# Antibody variants against a KaiB domain-containing protein

The target was a KaiB domain-containing protein, and the binder was an antibody Fv.

Target sequence: MNDTTSEDPVPETDPDRDPNHYHLRLYVAGQTTKSLAAMTNLKRFCEEHLAGRYDIEVVDLMKNPQLAAGDQILAIPTLVRRLPSPLKRIIGDLSNTEKVLVGLDIRPRADQP

Starting design: VH: QVQLQESGPGLVKPSETLSLTCTVSGFSISGYDWHWVRQAPGKGLEWLGVIDYSGITVYNTPFTSRLTISVDTSKNQFSLKLSSVTAADTAVYYCARASPRRNMHWGQGTLVTVSS VL: EIVLTQSPDFQSVTPKEKVTITCRASQSVGFLLHWYQQKPDQSPKLLIKHTDVLESGIPSRFSGSGSGTDFTLTINSLEAEDAATYYCQQALELPLTFGQGTKLEIK

Backbone model:
């Protein structure tokens, strides 16, 4: 009862099931200049190209190095599109927008130019 | 629809093990990261730990010796065991799916009281 | 671990007033700061993700701002239904940590 009246238990737009919603993980190693640039570039990229349809997770491998194994991370920084499947990886500071669009296989929204 | 439901005993005696299960409905548990968070009555939120999609666990420092988080993919469940409990472990316990939003589709929460 | 300190701990407010809640991190979290609303006997509900991105279905009177160590949640015209406890949460590193909470009550 209480889980159906005041909460939105499964909206029609569940981001984890939306093939146009992008789930991104950025692997970094500490707060270096390169890591900060990658984070900044990623947020700007997502707001410009994926507004309303993205989520970002950052994993700092200096703090939790064991987490590199799951996505088989070989270089830092690395951006991983975990959803939609299949997994996509881009290495680098993400400064080249076209390379990021292609590498993540970003699909245009139906209502976007 | 996707739902997370915590279950387990509402009362646990001191020094025993608190054991909770989160049952996932509406999709497969595989491919996501799963968190436990708790909230003592009248207090704030405390992150306990995560098991990631590959089975790697990370626990909050005060709990590293007492906490186990595990997944049973055949039952579409993940679980929490917290050993050697005291009255300080009385709380509402939430399970949550955090990937990739890290926050989160939360379960309803279940109150566990540690008392003699 | 990253400690988040919210201010104020408690505020009693009149409907239609502007409310500002602050969250200060002990070290930079970049943009990886989220805000939750929790009403009595309910699970926390995500309001704002990534500092300033409003979650779907959340009224536009809610907004977020800040960067690095200093963050703000703003409710521009408070509604009675906004009486709740508000938490910030950093998502830069594990352990995930929450602010101590800010309780808003309606006068």
């Amino acid at each position: 009862m209480n889980d159906t009246t005041s909460e939105d238990p499964v909206p029609e737009t569940d981001p984890d099931r939306d093939p146009n919603h992008y789930h991104l993980r950025l692997y970094v190693a500490g707060q270096t200049t390169k890591s900060l640039a990658a984070m900044t570039n990623l947020k700007r990229f997502c707001e410009e190209h994926l507004a309303g349809r993205y989520d970002i997770e950052v994993v700092d491998l200096m703090k939790n190095p064991q987490l590199a194994a799951g996505d088989q991370i070989l270089a830092i920084p690395t951006l991983v599109r975990r959803l939609p499947s299949p997994l996509k990886r881009i290495i680098g500071d993400l400064s080249n927008t076209e390379k990021v669009l292609v590498g993540l296989d970003i699909r245009p929204r139906a209502d976007q130019p | 629809q996707v739902q997370l439901q915590e279950s387990g005993p509402g009362l646990v005696k001191p020094s025993e093990t608190l054991s909770l299960t989160c049952t996932v409905s509406g999709f497969s548990i595989s491919g996501y990261d799963w968190h436990w968070v708790r909230q003592a009555p009248g207090k704030g939120l405390e992150w306990l730990g995560v098991i990631d999609y590959s089975g790697i666990t990370v626990y909050n420092t005060p709990f590293t010796s007492r906490l186990t988080i595990s997944v049973d993919t055949s039952k579409n469940q993940f679980s929490l065991k917290l050993s050697s409990v005291t009255a300080a472990d009385t709380a509402v316990y939430y399970c949550a799916r955090a990937s990739p939003r890290r926050n989160m589709h939360w379960g309803q929460g279940t109150l566990v009281t540690v008392s003699s | 671990e990253i400690v988040l300190t919210q201010s104020p701990d408690f505020q009693s407010v009149t409907p239609k007033e502007k409310v500002t809640i602050t969250c200060r991190a002990s070290q930079s979290v970049g943009f990886l700061l989220h805000w939750y609303q929790q009403k009595p006997d309910q699970s926390p509900k995500l309001l704002i993700k990534h500092t300033d991105v409003l979650e779907s279905g959340i009224p536009s009177r809610f907004s977020g701002s800040g960067s690095g160590t200093d963050f703000t949640l703003t409710i521009n015209s408070l509604e009675a239904e906004d009486a709740a406890t508000y938490y910030c949460q950093q998502a830069l590193e594990l352990p995930l940590t929450f602010g101590q909470g800010t309780k808003l009550e309606i006068k």

The site spanned target strands carrying H23, R25, Y54 to V58 and R82, helices carrying M39, K43 and L67, and a loop from T13 to R17. Numbering is sequential along each chain, without an antibody scheme. All structures and outcomes were computed rather than measured, and real binding may differ.

## Step 1: heavy Y32->V / heavy I56->H

The first parent, the starting design, had no reliable pose, so contacts for heavy Y32 and I56 were unknown. With valine and histidine there, predicted affinity decreased. The pose stayed uncertain and offered no explanation.

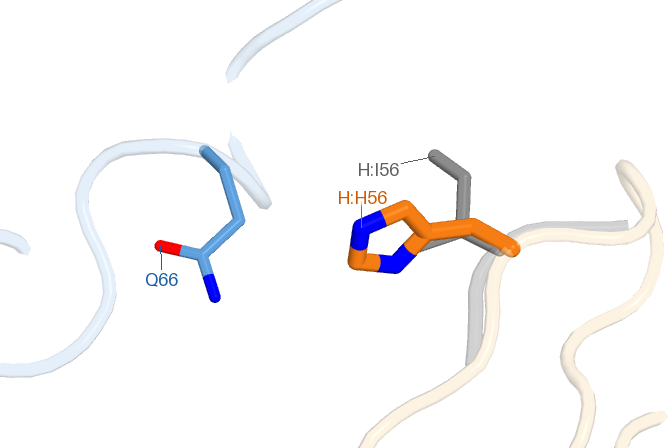
Heavy I56->H near target Q66, with the old side chain gray, the new one orange and target residues blue. In every panel, a dashed line is a polar contact in that particular model; a bond that most other predictions lack is treated as absent in the text.

## Step 2: heavy P100->Y / heavy R101->W / light V53->N

Two aromatics entered CDR-H3 and an amide entered CDR-L2, replacing residues with no known partners. The combination was computed to be unfavorable. No dependable contacts emerged.

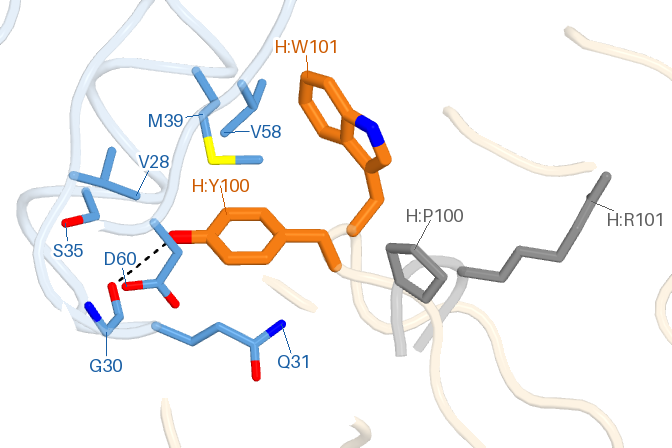
Heavy P100->Y / R101->W, overlaid near target Q31, M39 and V58.

## Step 3: heavy Y32->H / heavy D52->G / heavy R101->K

Each heavy CDR changed at one position whose contacts were unresolved. Computed binding went down, again without a pose firm enough to show why.

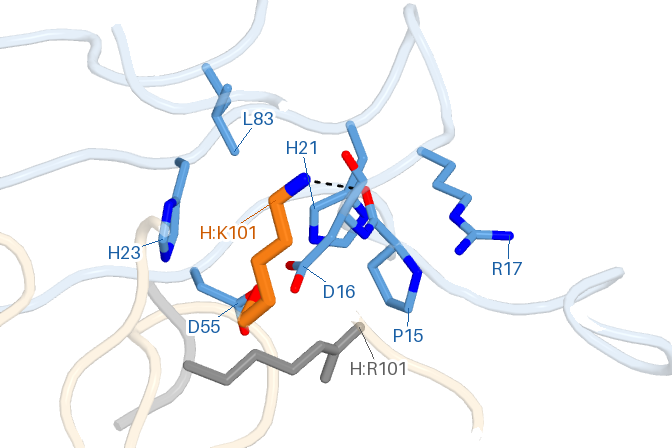
Heavy R101->K near target D16, R17 and H23.

## Step 4: heavy I56->L / heavy R101->S / heavy R102->N

Two CDR-H3 arginines became neutral, alongside a conservative CDR-H2 swap, all at positions without assignable contacts. Predicted affinity was lower. Placement remained doubtful, and the starting design stayed the parent.

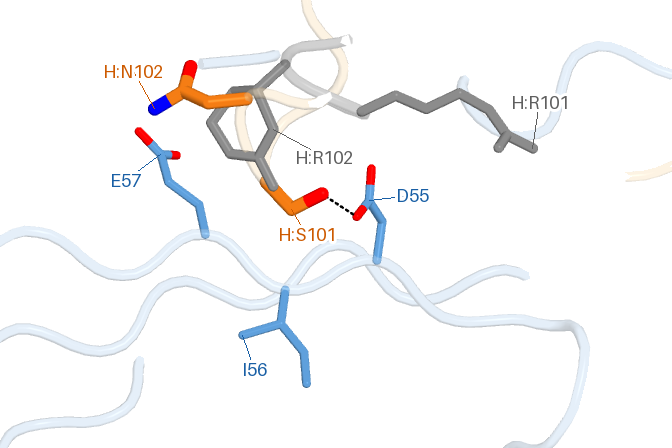
Heavy R101->S / R102->N, overlaid near target D55, I56 and E57.

## Step 5: heavy S99->A

This mutation removed a hydroxyl from a CDR-H3 serine whose partners were unknown. Predicted affinity increased sharply, and the variant became the parent. A well-defined pose appeared, yet heavy A99 only grazed target D16. The benefit may therefore have come from loop shape, or from no longer burying a polar group.

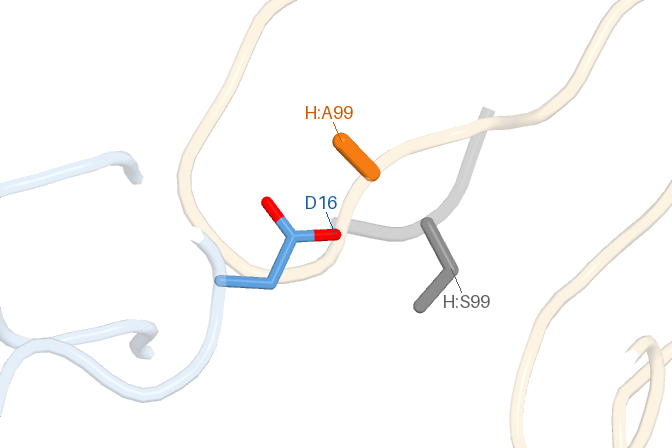
Heavy S99->A, overlaid near target D16.

## Step 6: heavy P100->Y

Heavy P100 lay against target H23 and hydrogen-bonded to it through the backbone. With tyrosine, computed binding went down steeply. The pose became unreliable, perhaps because CDR-H3 needed proline's rigidity.

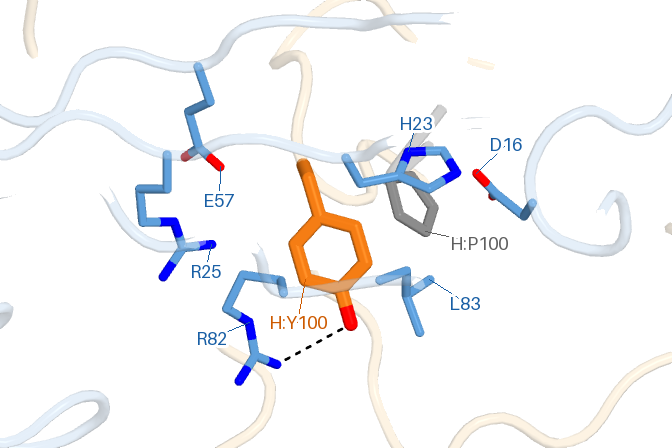
Heavy P100->Y near target H23, R25 and E57.

## Step 7: heavy I56->N / heavy P100->A

Heavy I56 rested on target Q66 and L67, and heavy P100 on target H23. Replacing both was expected to reduce affinity greatly. No trustworthy pose remained. Alanine faring poorly, like tyrosine, fitted a need for proline, although a polar residue beside target L67 could also have been responsible.

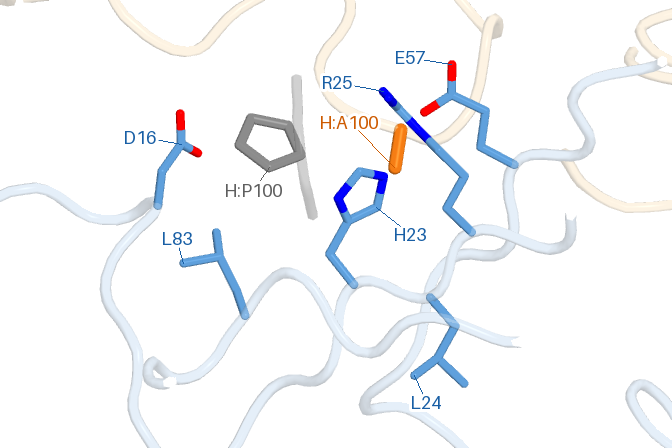
Heavy P100->A, overlaid near target D16, H23 and R25.

## Step 8: heavy D33->E

Heavy D33 formed a salt bridge with target R25, close to the like-charged target E57. Lengthening it by one carbon was computed to be strongly unfavorable. The pose lost definition although the charge was unchanged, suggesting that reach mattered between these oppositely charged neighbors.

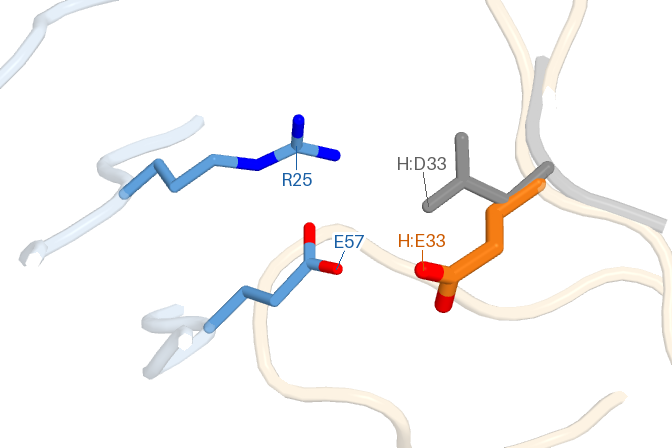
Heavy D33->E, overlaid near target R25 and E57.

## Step 9: heavy R97->H / light V53->M

Heavy R97 made a salt bridge with target D16, while light V53 skimmed target K43, E47 and Y54. Predicted affinity decreased. Methionine settled against target G52 and Y54, but histidine hardly reached target D16, so the lost bridge probably outweighed the added packing.

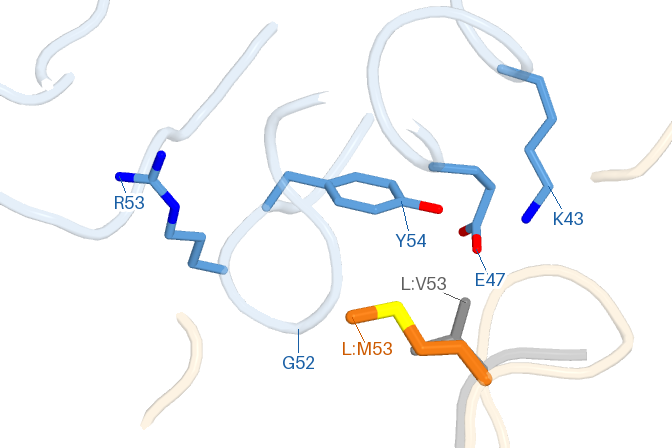
Light V53->M near target K43, G52 and Y54.

## Step 10: heavy Y53->R / light F31->L

Heavy Y53 hydrogen-bonded to target G70 and D71 and leaned on target R82; light F31 covered target M39, K43 and I56. Without these aromatics, predicted affinity was much lower. The binder could not be placed reliably. Repulsion from target R82 and reduced nonpolar packing were both plausible causes.

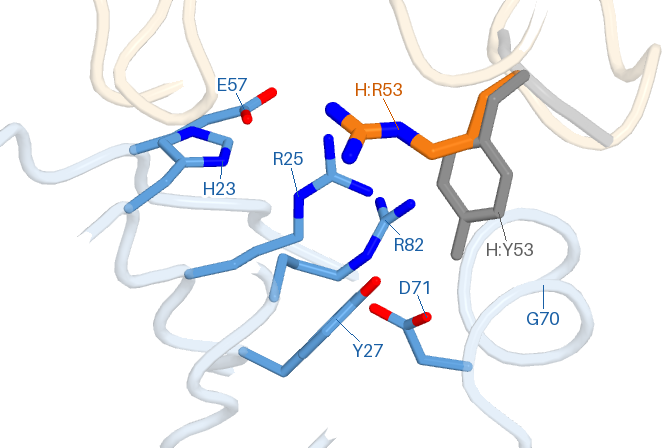
Heavy Y53->R, overlaid near target G70, D71 and R82.

## Step 11: heavy Y32->F / heavy R101->V / light L94->K

Heavy Y32 brushed target D14 and D16, as light L94 did target N64 and L67. Heavy R101 hydrogen-bonded to the target P15 backbone and contacted target R17, H21, H23 and L83. Computed binding went up markedly, and all three mutations were carried forward.

Heavy F32 packed against target D16 and L83, light K94 formed a salt bridge with target E57, and heavy V101 had no lasting contact. Heavy G26 and F27 engaged target R17 and heavy R102 reached target P15, while heavy P100 lost its packing with target H23. Either the new bridge or the resettled loops could have helped, but no mutation was isolated.

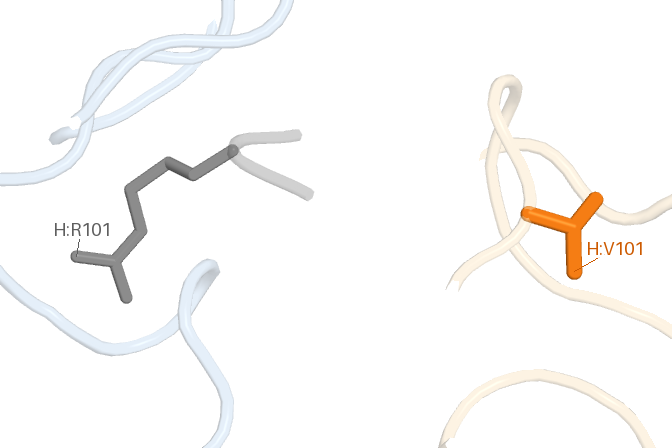
Heavy R101->V in overlay, with no target residue near enough to draw.

## Step 12: heavy F27->W

Heavy F27 sat against target R17. Enlarging its ring was expected to reduce affinity. Tryptophan also reached target T13 and D14, but heavy G26 lost its hydrogen bond to target R17 and heavy R102 left target P15. The extra bulk may have displaced its neighbors.

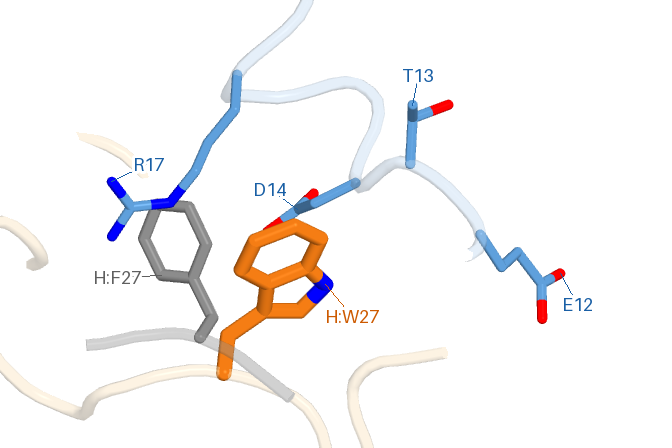
Heavy F27->W near target T13, D14 and R17.

## Step 13: heavy D52->S / light H50->G / light E93->Q

Heavy D52 scarcely met target L67, and light E93 lay on target K63 near target D60. Light H50 contacted target K43 and Y54 to I56, hydrogen-bonding to the last residue's backbone. Predicted affinity decreased greatly, and the pose became uncertain. Removing the well-connected histidine was the likeliest cause, though it was not tested alone.

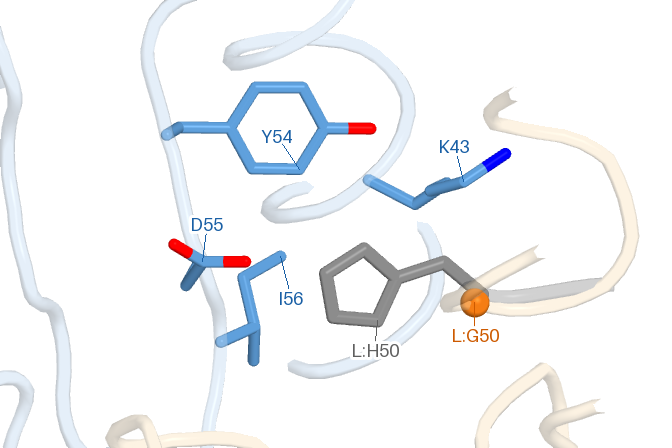
Light H50->G, overlaid near target K43, Y54, D55 and I56.

## Step 14: heavy F27->A / light F31->Q

Heavy F27 contacted target R17, and light F31 spanned target M39, K43 and I56. Replacing both rings was computed to be highly unfavorable. Alanine only grazed target D14, and glutamine target K43. Heavy Y53 loosened from target G70 and D71, and new contacts elsewhere with target R17 and R82 apparently could not compensate.

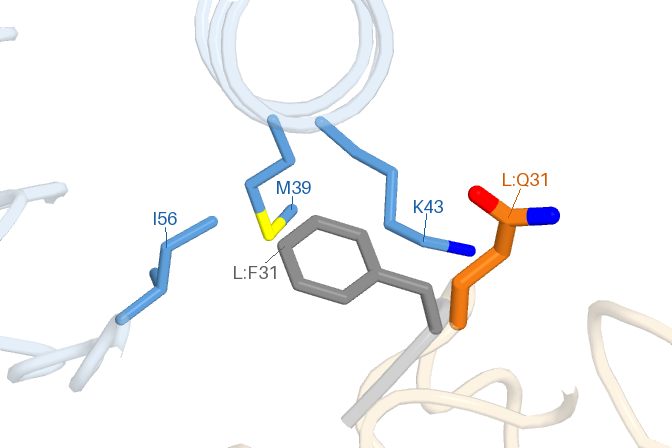
Light F31->Q near target M39, K43 and I56.

## Step 15: light L32->R

Light L32 made a nonpolar contact with target V58. With arginine, predicted affinity was far lower. That contact persisted, but heavy-chain interactions with target P15, R17 and the D71 backbone disappeared. A charge on this hydrophobic patch probably unsettled the wider interface.

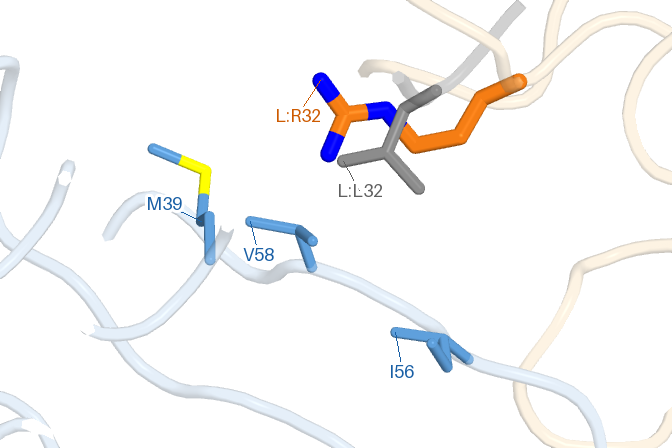
Light L32->R near target M39, I56 and V58.

## Step 16: heavy M104->L / light K94->Y

Heavy M104 rested on target D14, and light K94 paired with target E57. Computed binding went down substantially. The pose shifted, leaving leucine without a stable partner and tyrosine against target L67. Heavy R102 took over the bridge to target E57, seemingly without offsetting the losses, which included light L92 packing against target V58.

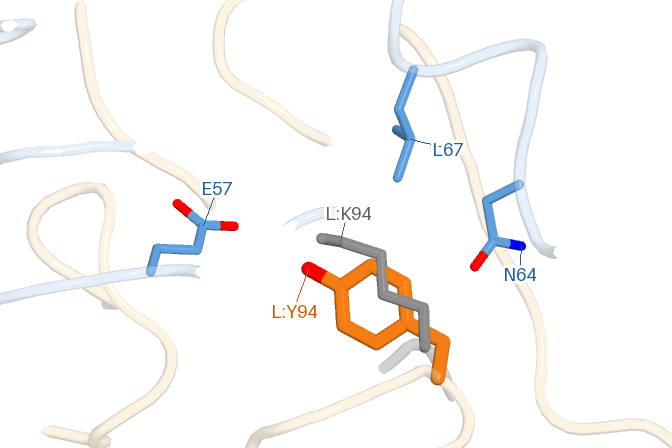
Light K94->Y near target E57, N64 and L67.

## Step 17: heavy G26->Q / heavy V58->Y / light E93->K

The heavy G26 backbone hydrogen-bonded to target R17, heavy V58 touched target L67, and light E93 sat by target K63 and D60. Predicted affinity decreased sharply. Tyrosine kept the target L67 contact, while glutamine only brushed target R17. Light K93 gained a salt bridge with target D60, but light K94 lost its own with target E57, possibly a poor exchange.

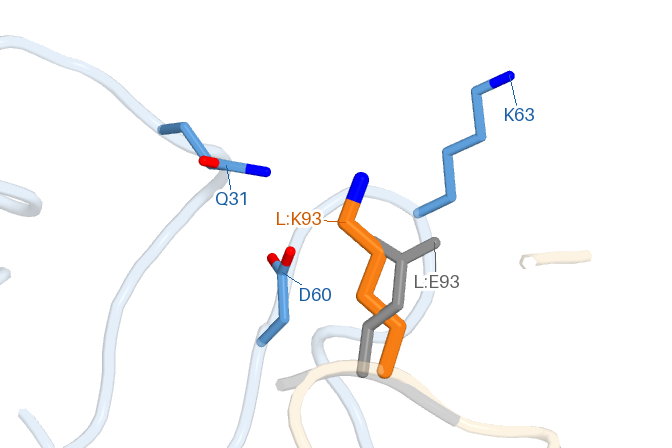
Light E93->K near target Q31, D60 and K63.

## Step 18: heavy G26->W / light L32->M

Heavy G26 held target R17 through its backbone, and light L32 lay against target V58. Together these mutations were expected to enhance affinity, and both were kept. Tryptophan made no persistent target contact, whereas methionine extended across target I56, E57 and V58. Heavy F32 replaced heavy F27 against target R17. A flexible, uncharged side chain plausibly suited the target strand, although the two effects were not separated.

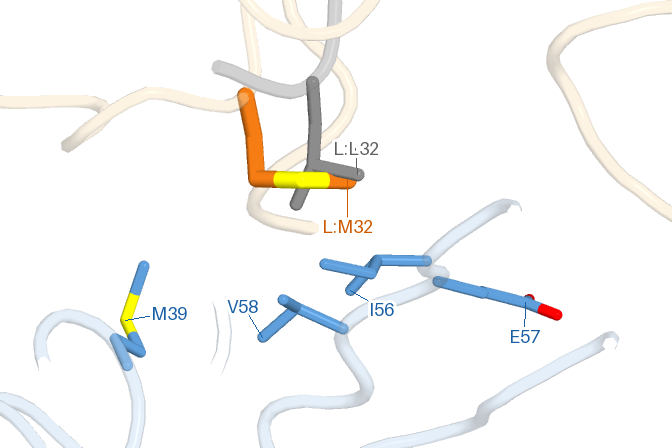
Light L32->M near target M39, I56, E57 and V58.

## The final design

The step 18 variant ranked best, with predicted affinity far higher than the start. It carried heavy G26->W / Y32->F / S99->A / R101->V and light L32->M / L94->K.

Final sequence: VH: QVQLQESGPGLVKPSETLSLTCTVSWFSISGFDWHWVRQAPGKGLEWLGVIDYSGITVYNTPFTSRLTISVDTSKNQFSLKLSSVTAADTAVYYCARAAPVRNMHWGQGTLVTVSS VL: EIVLTQSPDFQSVTPKEKVTITCRASQSVGFMLHWYQQKPDQSPKLLIKHTDVLESGIPSRFSGSGSGTDFTLTINSLEAEDAATYYCQQALEKPLTFGQGTKLEIK

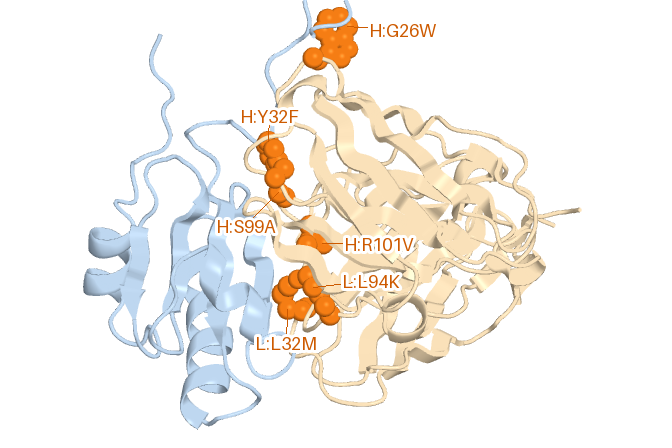
The final complex, with the target pale blue, the binder pale orange and side chains that differ from the start as orange spheres.

## What the predictions favored

The predictions favored complementary charges. Heavy R97 and R102 and light K49 and K94 met the acidic target residues D14, D16, D55 and E57, while a short acid, heavy D33, met target R25. Over target M39, I56 and V58 they favored nonpolar side chains, light F31, M32 and L92, with light H50 hydrogen-bonding to the strand backbone. Aromatic heavy F27 and F32 covered the target loop from D14 to R17, heavy Y53 engaged target D71 and R82, and aliphatic heavy I56 and V58 covered target L67. In CDR-H3, the preference was for heavy A99 beside P100.

The clearest things to avoid, each computed to be unfavorable alone, were serine at heavy 99, tyrosine at heavy 100, glutamate at heavy 33, arginine at light 32 and, less severely, tryptophan at heavy 27. Variants that stripped away interface rings or lost the light K94 salt bridge also had much lower predicted affinity, though each carried several mutations.